Client: The site on my target, a heavy metal-binding domain-containing protein from Oscillospiraceae, features a tyrosine on a β-strand beside a helix. I have a nanobody designed against it.

Target sequence: MLITTTDTLQGVEIKEYIGLVYGISQDVTGGIGKTGNKLMAKTMEPLKEALQAAGEEVGADAIIGLRVDFEKGFARGTGTAVKLK

Starting nanobody: QVQLQESGGGLVQAGGSLKLSCTASGLTPGLIILGWFRQIARKKREFVASIDRFLRTINYLDSVKGRFIISRDDAKNTLYLQMNSLKPEDTAVYYCAASNGGVDTPERIRYSYWGQGTQVTVSS

This is the structural model for those sequences.
Amino acid sequence: MLITTTDTLQGVEIKEYIGLVYGISQDVTGGIGKTGNKLMAKTMEPLKEALQAAGEEVGADAIIGLRVDFEKGFARGTGTAVKLK
Amino acid sequence: QVQLQESGGGLVQAGGSLKLSCTASGLTPGLIILGWFRQIARKKREFVASIDRFLRTINYLDSVKGRFIISRDDAKNTLYLQMNSLKPEDTAVYYCAASNGGVDTPERIRYSYWGQGTQVTVSS
């Protein structure tokens, strides 16, 4: 399932705006001058899995408008589940 | 890593009350949606009540609304279900459940964590 930060999908029309999806994951960064990209990927993978699972439950083809906030050792994501033509 | 444990079930006369507890351990700050389900013998598990801490909503199964009250004690990491005016048809195994993800259609929320259940028996 495509998950994107954009409000639209290039070359694809949105058939239906299903609704809000949201998820949370543990931020696994050690916080001490590490290679942040690897630890960010390990934080983001479970978040994307939670969002994808929520989107699948409502019959979504994609999730658009992803926003991610980090708070007290957690990554929290929100998006809009959509059906595509 | 997340573990849920129910307690407080038992035998009660119709019209009586019970208070169920569910204690969470592990990554409890990441549990956004907390709920109660029940399973009547040989039937599908049914939704009873939920708290969504992201949307700040509480939902109830229509047949328990006004009789059951879901609540949470953040200091104790404990979810409660106060069950009043109990009826024989409320007899079931009650399960605590939790999710770290959701949708704004509460009936479609997928719960990833489950307790082992506690039996509630309401005699006539």
């Amino acid at each position: 399932m495509l998950i994107t930060t954009t409000d639209t999908l290039q070359g694809v029309e949105i058939k239906e705006y299903i609704g809000l999806v949201y998820g949370i994951s543990q931020d696994v960064t050690g916080g001490i001058g590490k290679t942040g990209n690897k630890l960010m990927a390990k934080t983001m993978e479970p978040l994307k899995e939670a969002l994808q699972a929520a989107g699948e439950e409502v019959g979504a083809d994609a999730i658009i408008g992803l926003r991610v906030d980090f708070e007290k050792g957690f990554a929290r994501g929100t998006g809009t589940a959509v059906k595509l033509k | 890593q997340v573990q849920l444990q129910e307690s407080g079930g038992g035998l009660v006369q119709a019209g009586g009350s019970l208070k169920l507890s569910c204690t969470a351990s592990g990554l409890t700050p990441g549990l956004i949606i907390l709920g109660w389900f029940r399973q009547i013998a040989r039937k599908k598990r049914e939704f009873v009540a939920s708290i969504d801490r992201f949307l700040r909503t509480i939902n109830y199964l229509d047949s328990v609304k006004g009789r059951f009250i879901i609540s949470r004690d953040d200091a104790k990491n404990t979810l409660y279900l106060q069950m009043n005016s109990l009826k024989p048809e409320d007899t079931a195994v009650y399960y605590c459940a939790a999710s770290n993800g959701g949708v704004d259609t509460p009936e479609r929320i997928r719960y990833s964590y489950w307790g082992q259940g506690t039996q509630v028996t309401v005699s006539s």

How does it sit, numbering each chain sequentially?

Consultant: All structures and outcomes here are computed, and none is measured. That tyrosine, the target's Tyr22, meets the binder's Ile32 in CDR1 and Asp52, Phe54 and Leu55 in CDR2. CDR3 forms backbone hydrogen bonds along the same strand and reaches the helix.

Client: What does Arg56→Gly do in the binder's CDR2?

Consultant: It is computed to be about neutral, so the starting design remains the current lead. Neither residue keeps a steady contact with the target.

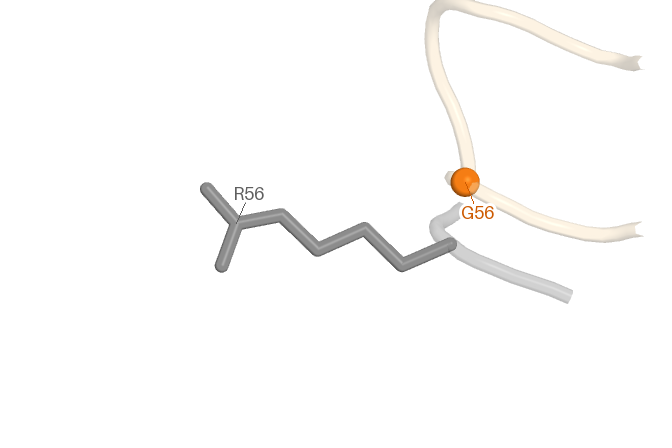
Arg56→Gly, with the old side chain gray and the new orange; target residues, blue in these close-ups, are too distant to appear here. Throughout, dashed lines are the polar contacts of just the one model drawn; the text goes by what most predictions agree on, which may be fewer bonds.

Client: And Pro29→Ile + Arg110→Asn?

Consultant: That underperforms in silico and has no reliable pose. In the current lead, CDR1's Pro29 rests on target Phe74 and CDR3's Arg110 on target Glu57. Losing the rigid ring or the long cationic side chain could be responsible.

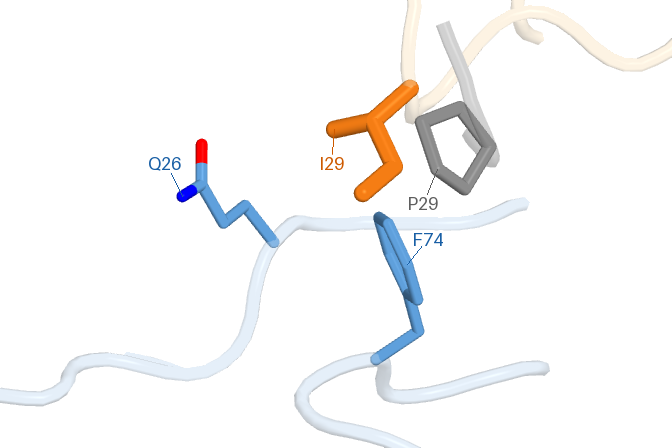
Pro29→Ile beside target Gln26 and Phe74.

Client: What about Gly30→Leu + Arg56→Gly?

Consultant: The pair is computed to be unfavorable. Gly30 in CDR1 only grazes target Ile24 and Phe74, and the variant's placement is too uncertain to show what leucine does. Since Arg56→Gly alone is neutral, leucine or the combination may be at fault.

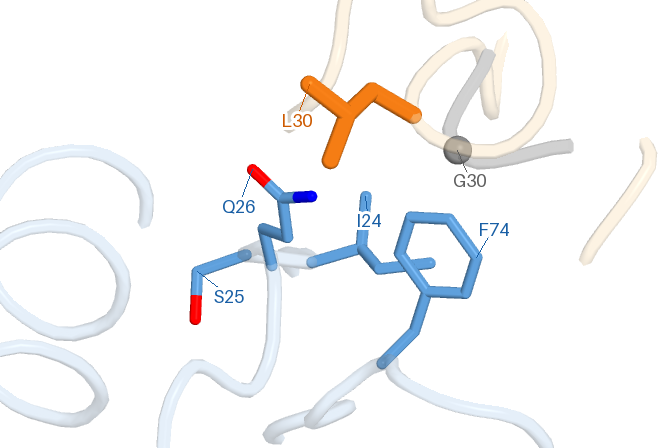
Gly30→Leu near target Ile24, Ser25, Gln26 and Phe74.

Client: Gly30→Val + Phe54→Ser?

Consultant: This underperforms in silico, without a dependable pose. Serine gives up the ring that lies against target Tyr22 and Thr78, a plausible cost, though branched valine might also strain CDR1.

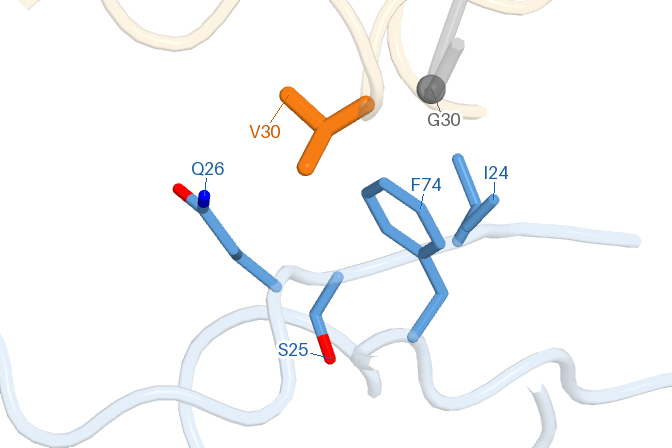
Gly30→Val near target Ile24, Ser25, Gln26 and Phe74.

Client: How does Leu27→Asp + Ile33→Ser fare?

Consultant: It is computed to be unfavorable, with no clear docking position. Leu27 leans on target Gln26, while Ile33 just brushes target Tyr22. Making both polar may cost packing at the interface or within CDR1.

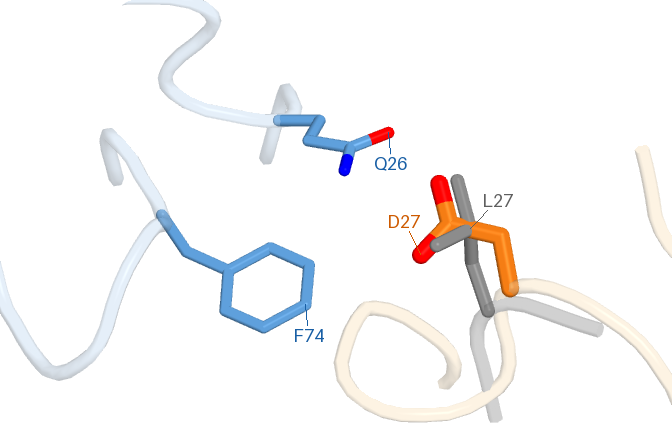
Leu27→Asp, overlaid on the earlier design's pose, with target Gln26 and Phe74.

Client: And Gly30→Leu + Val103→Thr?

Consultant: This outperforms in silico and becomes the current lead. Leu30 now nestles against target Ile24, Ser25 and Phe74. In CDR3, Thr103 keeps valine's backbone hydrogen bond to target Tyr22 and its packing on helix residues Ala54 and Val58, but loses target Val21. Binder Arg110 gains a salt bridge to target Glu56. Filling the hydrophobic patch may help, but Leu30 also appears in an unfavorable variant, so the credit belongs to the pair.

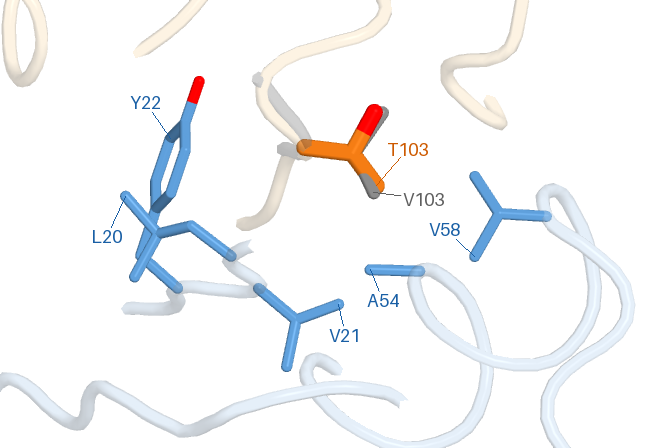
Val103→Thr among target Leu20, Val21, Tyr22, Ala54 and Val58.

Client: What happens with Arg108→Lys in CDR3?

Consultant: The change is computed to be favorable and is carried forward. Lysine retains the positive charge and the contact with target Val58, while arginine's hydrogen bond to the backbone of target Glu57 disappears. The contacts don't explain the gain.

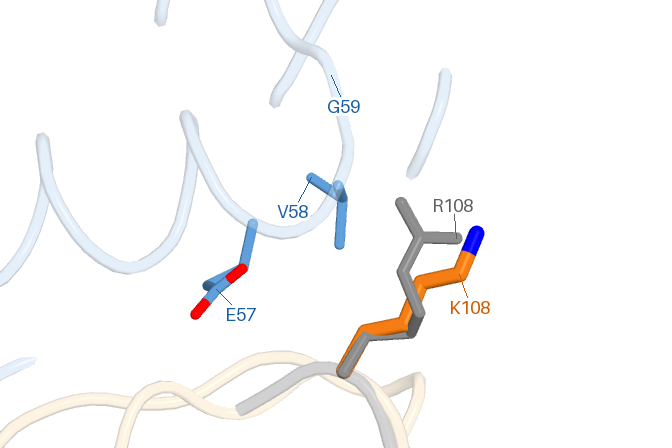
Arg108→Lys beside target Glu57, Val58 and Gly59.

Client: Leu30→Asn + Phe54→Leu + Gly102→Ala?

Consultant: It underperforms heavily in silico, and no trustworthy pose emerges. Position 30 turns polar, position 54 loses its ring, and a methyl appears where CDR3's Gly102 pairs backbone to backbone with target Tyr22. Any of these could contribute.

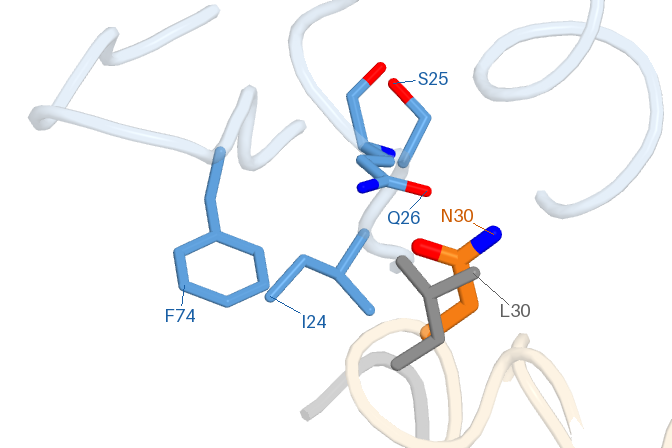
Leu30→Asn near target Ile24, Ser25, Gln26 and Phe74.

Client: What about Phe54→Met alone?

Consultant: Methionine outperforms phenylalanine in silico and joins the current lead. It stays against target Tyr22 but leaves target Thr78. A flexible hydrophobic chain may settle well on the tyrosine, though the contacts show no obvious advantage.

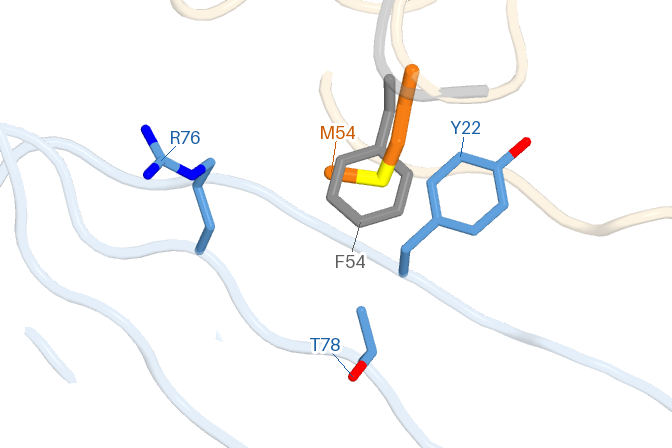
Phe54→Met with target Tyr22, Arg76 and Thr78.

Client: And Met54→Phe + Asp104→Gln + Thr105→Asn?

Consultant: Together they are computed to be favorable, and all three enter the current lead. The restored Phe54 spans target Tyr22, Arg76 and Thr78. In CDR3, Gln104 still packs against target Leu20 and hydrogen-bonds to its backbone, but loses aspartate's backbone pairing there and its contact with target Gly19. Asn105 has no lasting contact, whereas threonine skims target Val58. Since methionine does better in the direct comparison, the gain may come from CDR3 or from the combination.

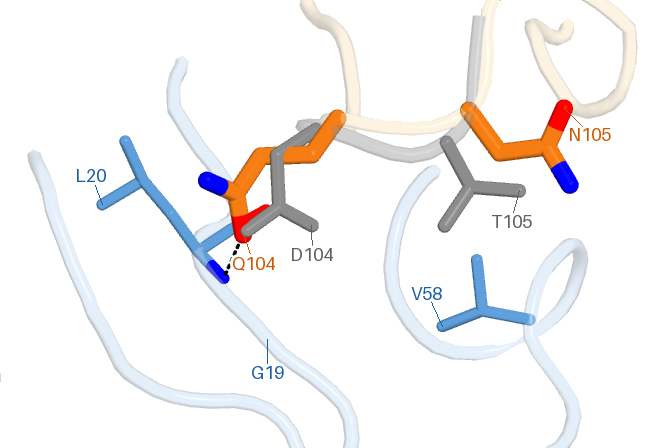
Asp104→Gln + Thr105→Asn near target Gly19, Leu20 and Val58.

Client: Pro29→Asn + Asn100→Leu + Gly102→Pro?

Consultant: That is computed to be strongly unfavorable, and its pose is unresolved. In the current lead, CDR3's Asn100 and Gly102 hydrogen-bond to the backbone of target Ile24 and Tyr22. Proline lacks a backbone NH and leucine a polar side chain, so the pairing may suffer. Pro29's ring against target Phe74 goes too.

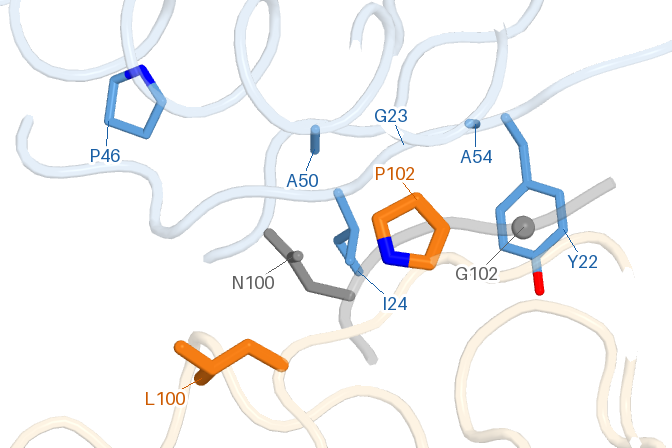
Gly102→Pro + Asn100→Leu with target Tyr22, Gly23, Ile24, Pro46, Ala50 and Ala54.

Client: How about Leu55→Ser + Gly102→Arg?

Consultant: It underperforms by a wide margin in silico, lacking a credible pose. Both original residues touch target Tyr22. Serine probably removes hydrophobic cover, while arginine may crowd the paired backbones.

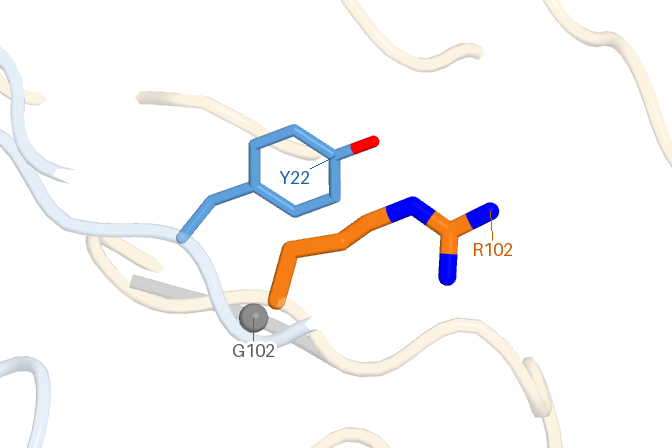
Gly102→Arg beside target Tyr22.

Client: And Gly102→Tyr by itself?

Consultant: This is computed to be very unfavorable, with no settled pose. The change is isolated, and every variant replacing Gly102 fares badly. I infer that pairing with target Tyr22 leaves little room for a side chain, or needs a backbone shape that suits glycine.

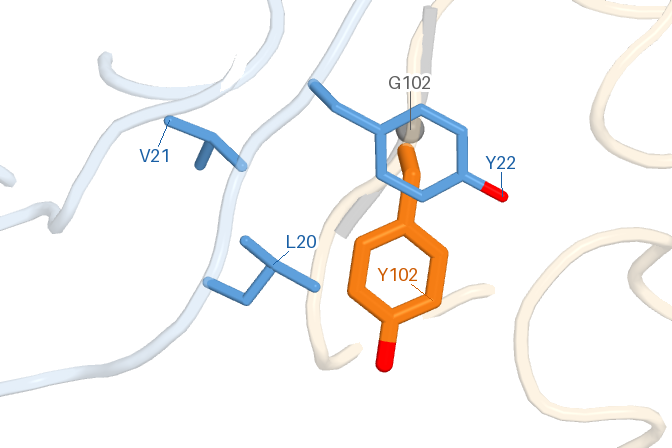
Gly102→Tyr with target Leu20, Val21 and Tyr22.

Client: What does Leu55→Tyr do?

Consultant: It underperforms sharply in silico. Tyrosine keeps leucine's contact with target Tyr22 and adds target Leu20, while binder Ile32 picks up target Gly23. Extra contacts don't account for the loss; perhaps the bulky ring fits awkwardly.

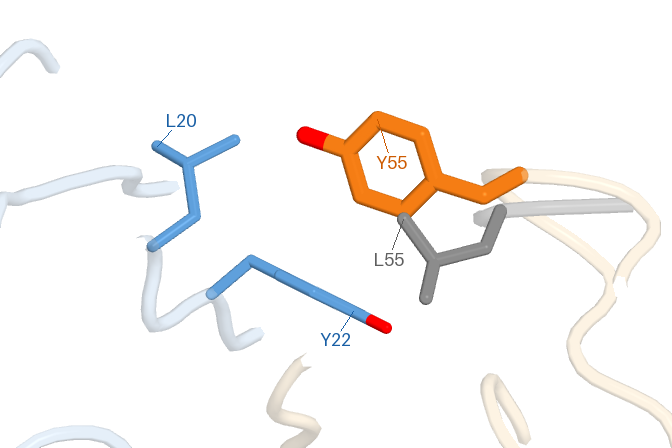
Leu55→Tyr beside target Leu20 and Tyr22.

Client: Leu30→Ile?

Consultant: It performs about equally in silico, so leucine stays. Isoleucine holds target Ser25 and Phe74 but loses Ile24, suggesting some tolerance for the shape of a hydrophobic side chain here.

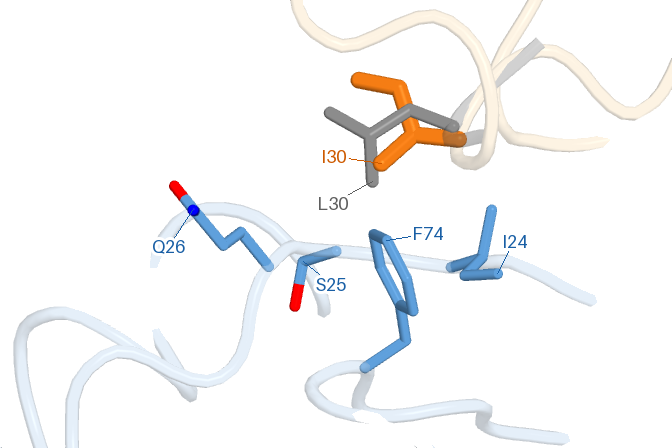
Leu30→Ile near target Ile24, Ser25, Gln26 and Phe74.

Client: And Leu30→Asp + Leu55→Phe + Thr103→His?

Consultant: The set is computed to be highly unfavorable. Asp30 leaves target Ile24 and Phe74 and hydrogen-bonds to the backbone of target Gln26. Phe55 adds target Leu20, as tyrosine does. His103 gains target Val21 and a hydrogen bond to target Glu57, but loses target Ala54 and the backbone bond to Tyr22.

Elsewhere, binder Asn100 lets go of target Ile24, and binder Pro29 replaces Leu27 against target Gln26. Binder Arg56 forms a salt bridge with target Glu71, and Gln104 pairs with target Leu20. These new links apparently cannot offset the disturbed strand pairing and hydrophobic packing.

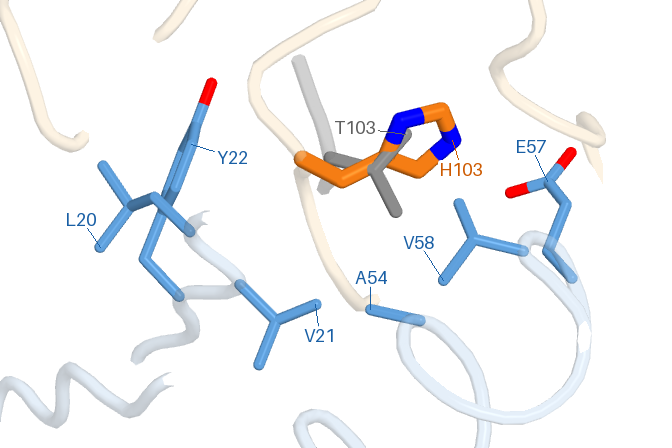
Thr103→His among target Leu20, Val21, Tyr22, Ala54, Glu57 and Val58.

Client: Leu30→Asp + Asn100→Tyr + Lys108→Ala?

Consultant: This underperforms severely in silico. Asp30 loses target Ser25 and sets a charge against hydrophobic Ile24 and Phe74. Tyr100 keeps the backbone pairing with target Ile24 but lacks asparagine's additional hydrogen bond. Ala108 hardly reaches target Glu57 and Val58, where lysine packs. Each is a plausible cost.

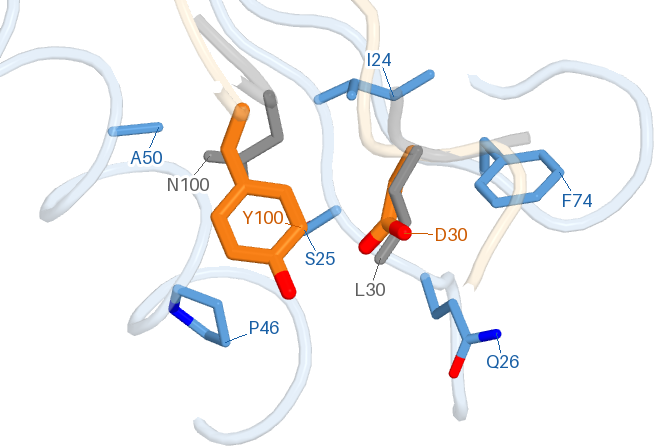
Leu30→Asp + Asn100→Tyr with target Ile24, Ser25, Gln26, Pro46, Ala50 and Phe74.

Client: What about Asn100→Pro + Thr103→Glu?

Consultant: They are computed to be markedly unfavorable, leaving the pose uncertain. Proline may break the backbone pairing with target Ile24, and glutamate would put a charge where threonine meets nonpolar Ala54 and Val58 on the target helix.

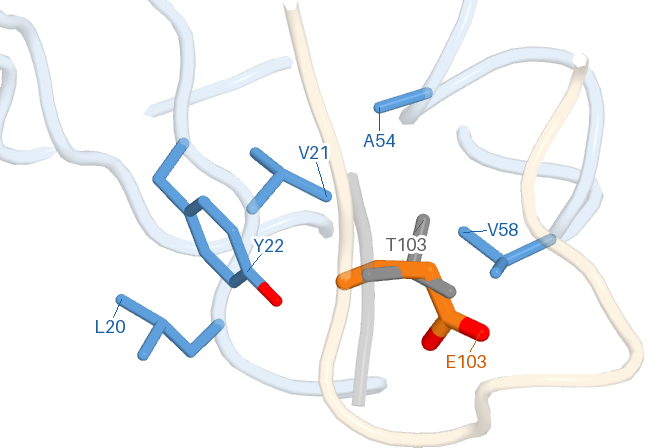
Thr103→Glu among target Leu20, Val21, Tyr22, Ala54 and Val58.

Client: And Leu30→Tyr + Phe54→Tyr?

Consultant: The pair underperforms in silico. Tyr30 keeps target Ile24 and Phe74 but trades Ser25 for Gln26. Tyr54 keeps target Tyr22 and Thr78 but loses Arg76. Extra bulk or a hydroxyl may fit less well at either position.

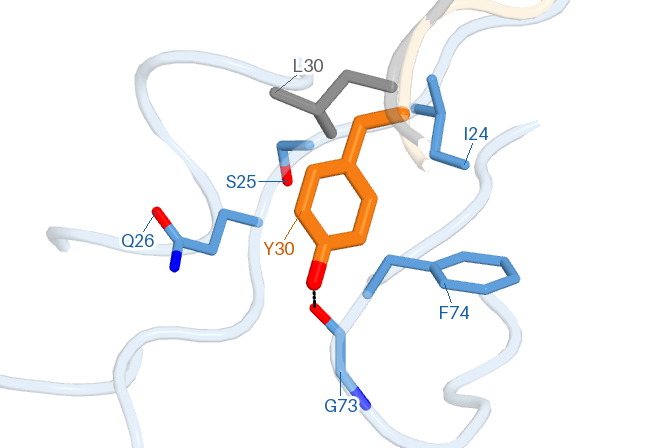
Leu30→Tyr near target Ile24, Ser25, Gln26, Gly73 and Phe74.

Client: Which design comes out best overall?

Consultant: The current lead, carrying Gly30→Leu + Val103→Thr + Asp104→Gln + Thr105→Asn + Arg108→Lys. It far outperforms the start in silico, and its predicted interface is confident.

Final nanobody: QVQLQESGGGLVQAGGSLKLSCTASGLTPLLIILGWFRQIARKKREFVASIDRFLRTINYLDSVKGRFIISRDDAKNTLYLQMNSLKPEDTAVYYCAASNGGTQNPEKIRYSYWGQGTQVTVSS

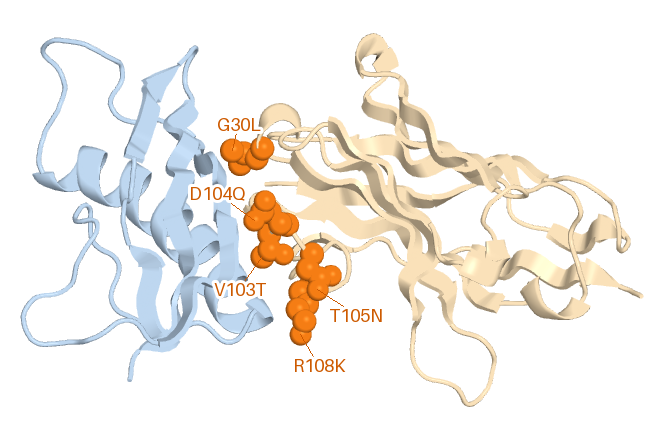
The whole final complex, target pale blue and binder pale orange, with side chains that differ from the start as orange spheres.

Client: So what does this target want from a binder?

Consultant: The predictions favor a CDR3 that pairs with the target strand at Tyr22 and Ile24, using Asn100, Gly102 and a small, uncharged residue such as Thr103, with Gln104 reaching target Leu20. Keeping glycine at 102 is the clearest lesson.

Around target Tyr22, they favor the binder's Ile32, hydrogen-bonding Asp52, phenylalanine or methionine at 54, and leucine at 55. Target Phe74 suits binder Pro29 and leucine or isoleucine at 30, with Leu27 against target Gln26. Along the helix, the best design uses long cationic side chains: Lys108 against target Glu57 and Val58, and Arg110 bridging to target Glu56 and Glu57.

The predictions argue against a side chain at binder position 102 or an aromatic ring at 55. Less certainly, because these changes come in combinations, they discourage replacing Asn100, bulk or charge at 103, and polar residues at 30.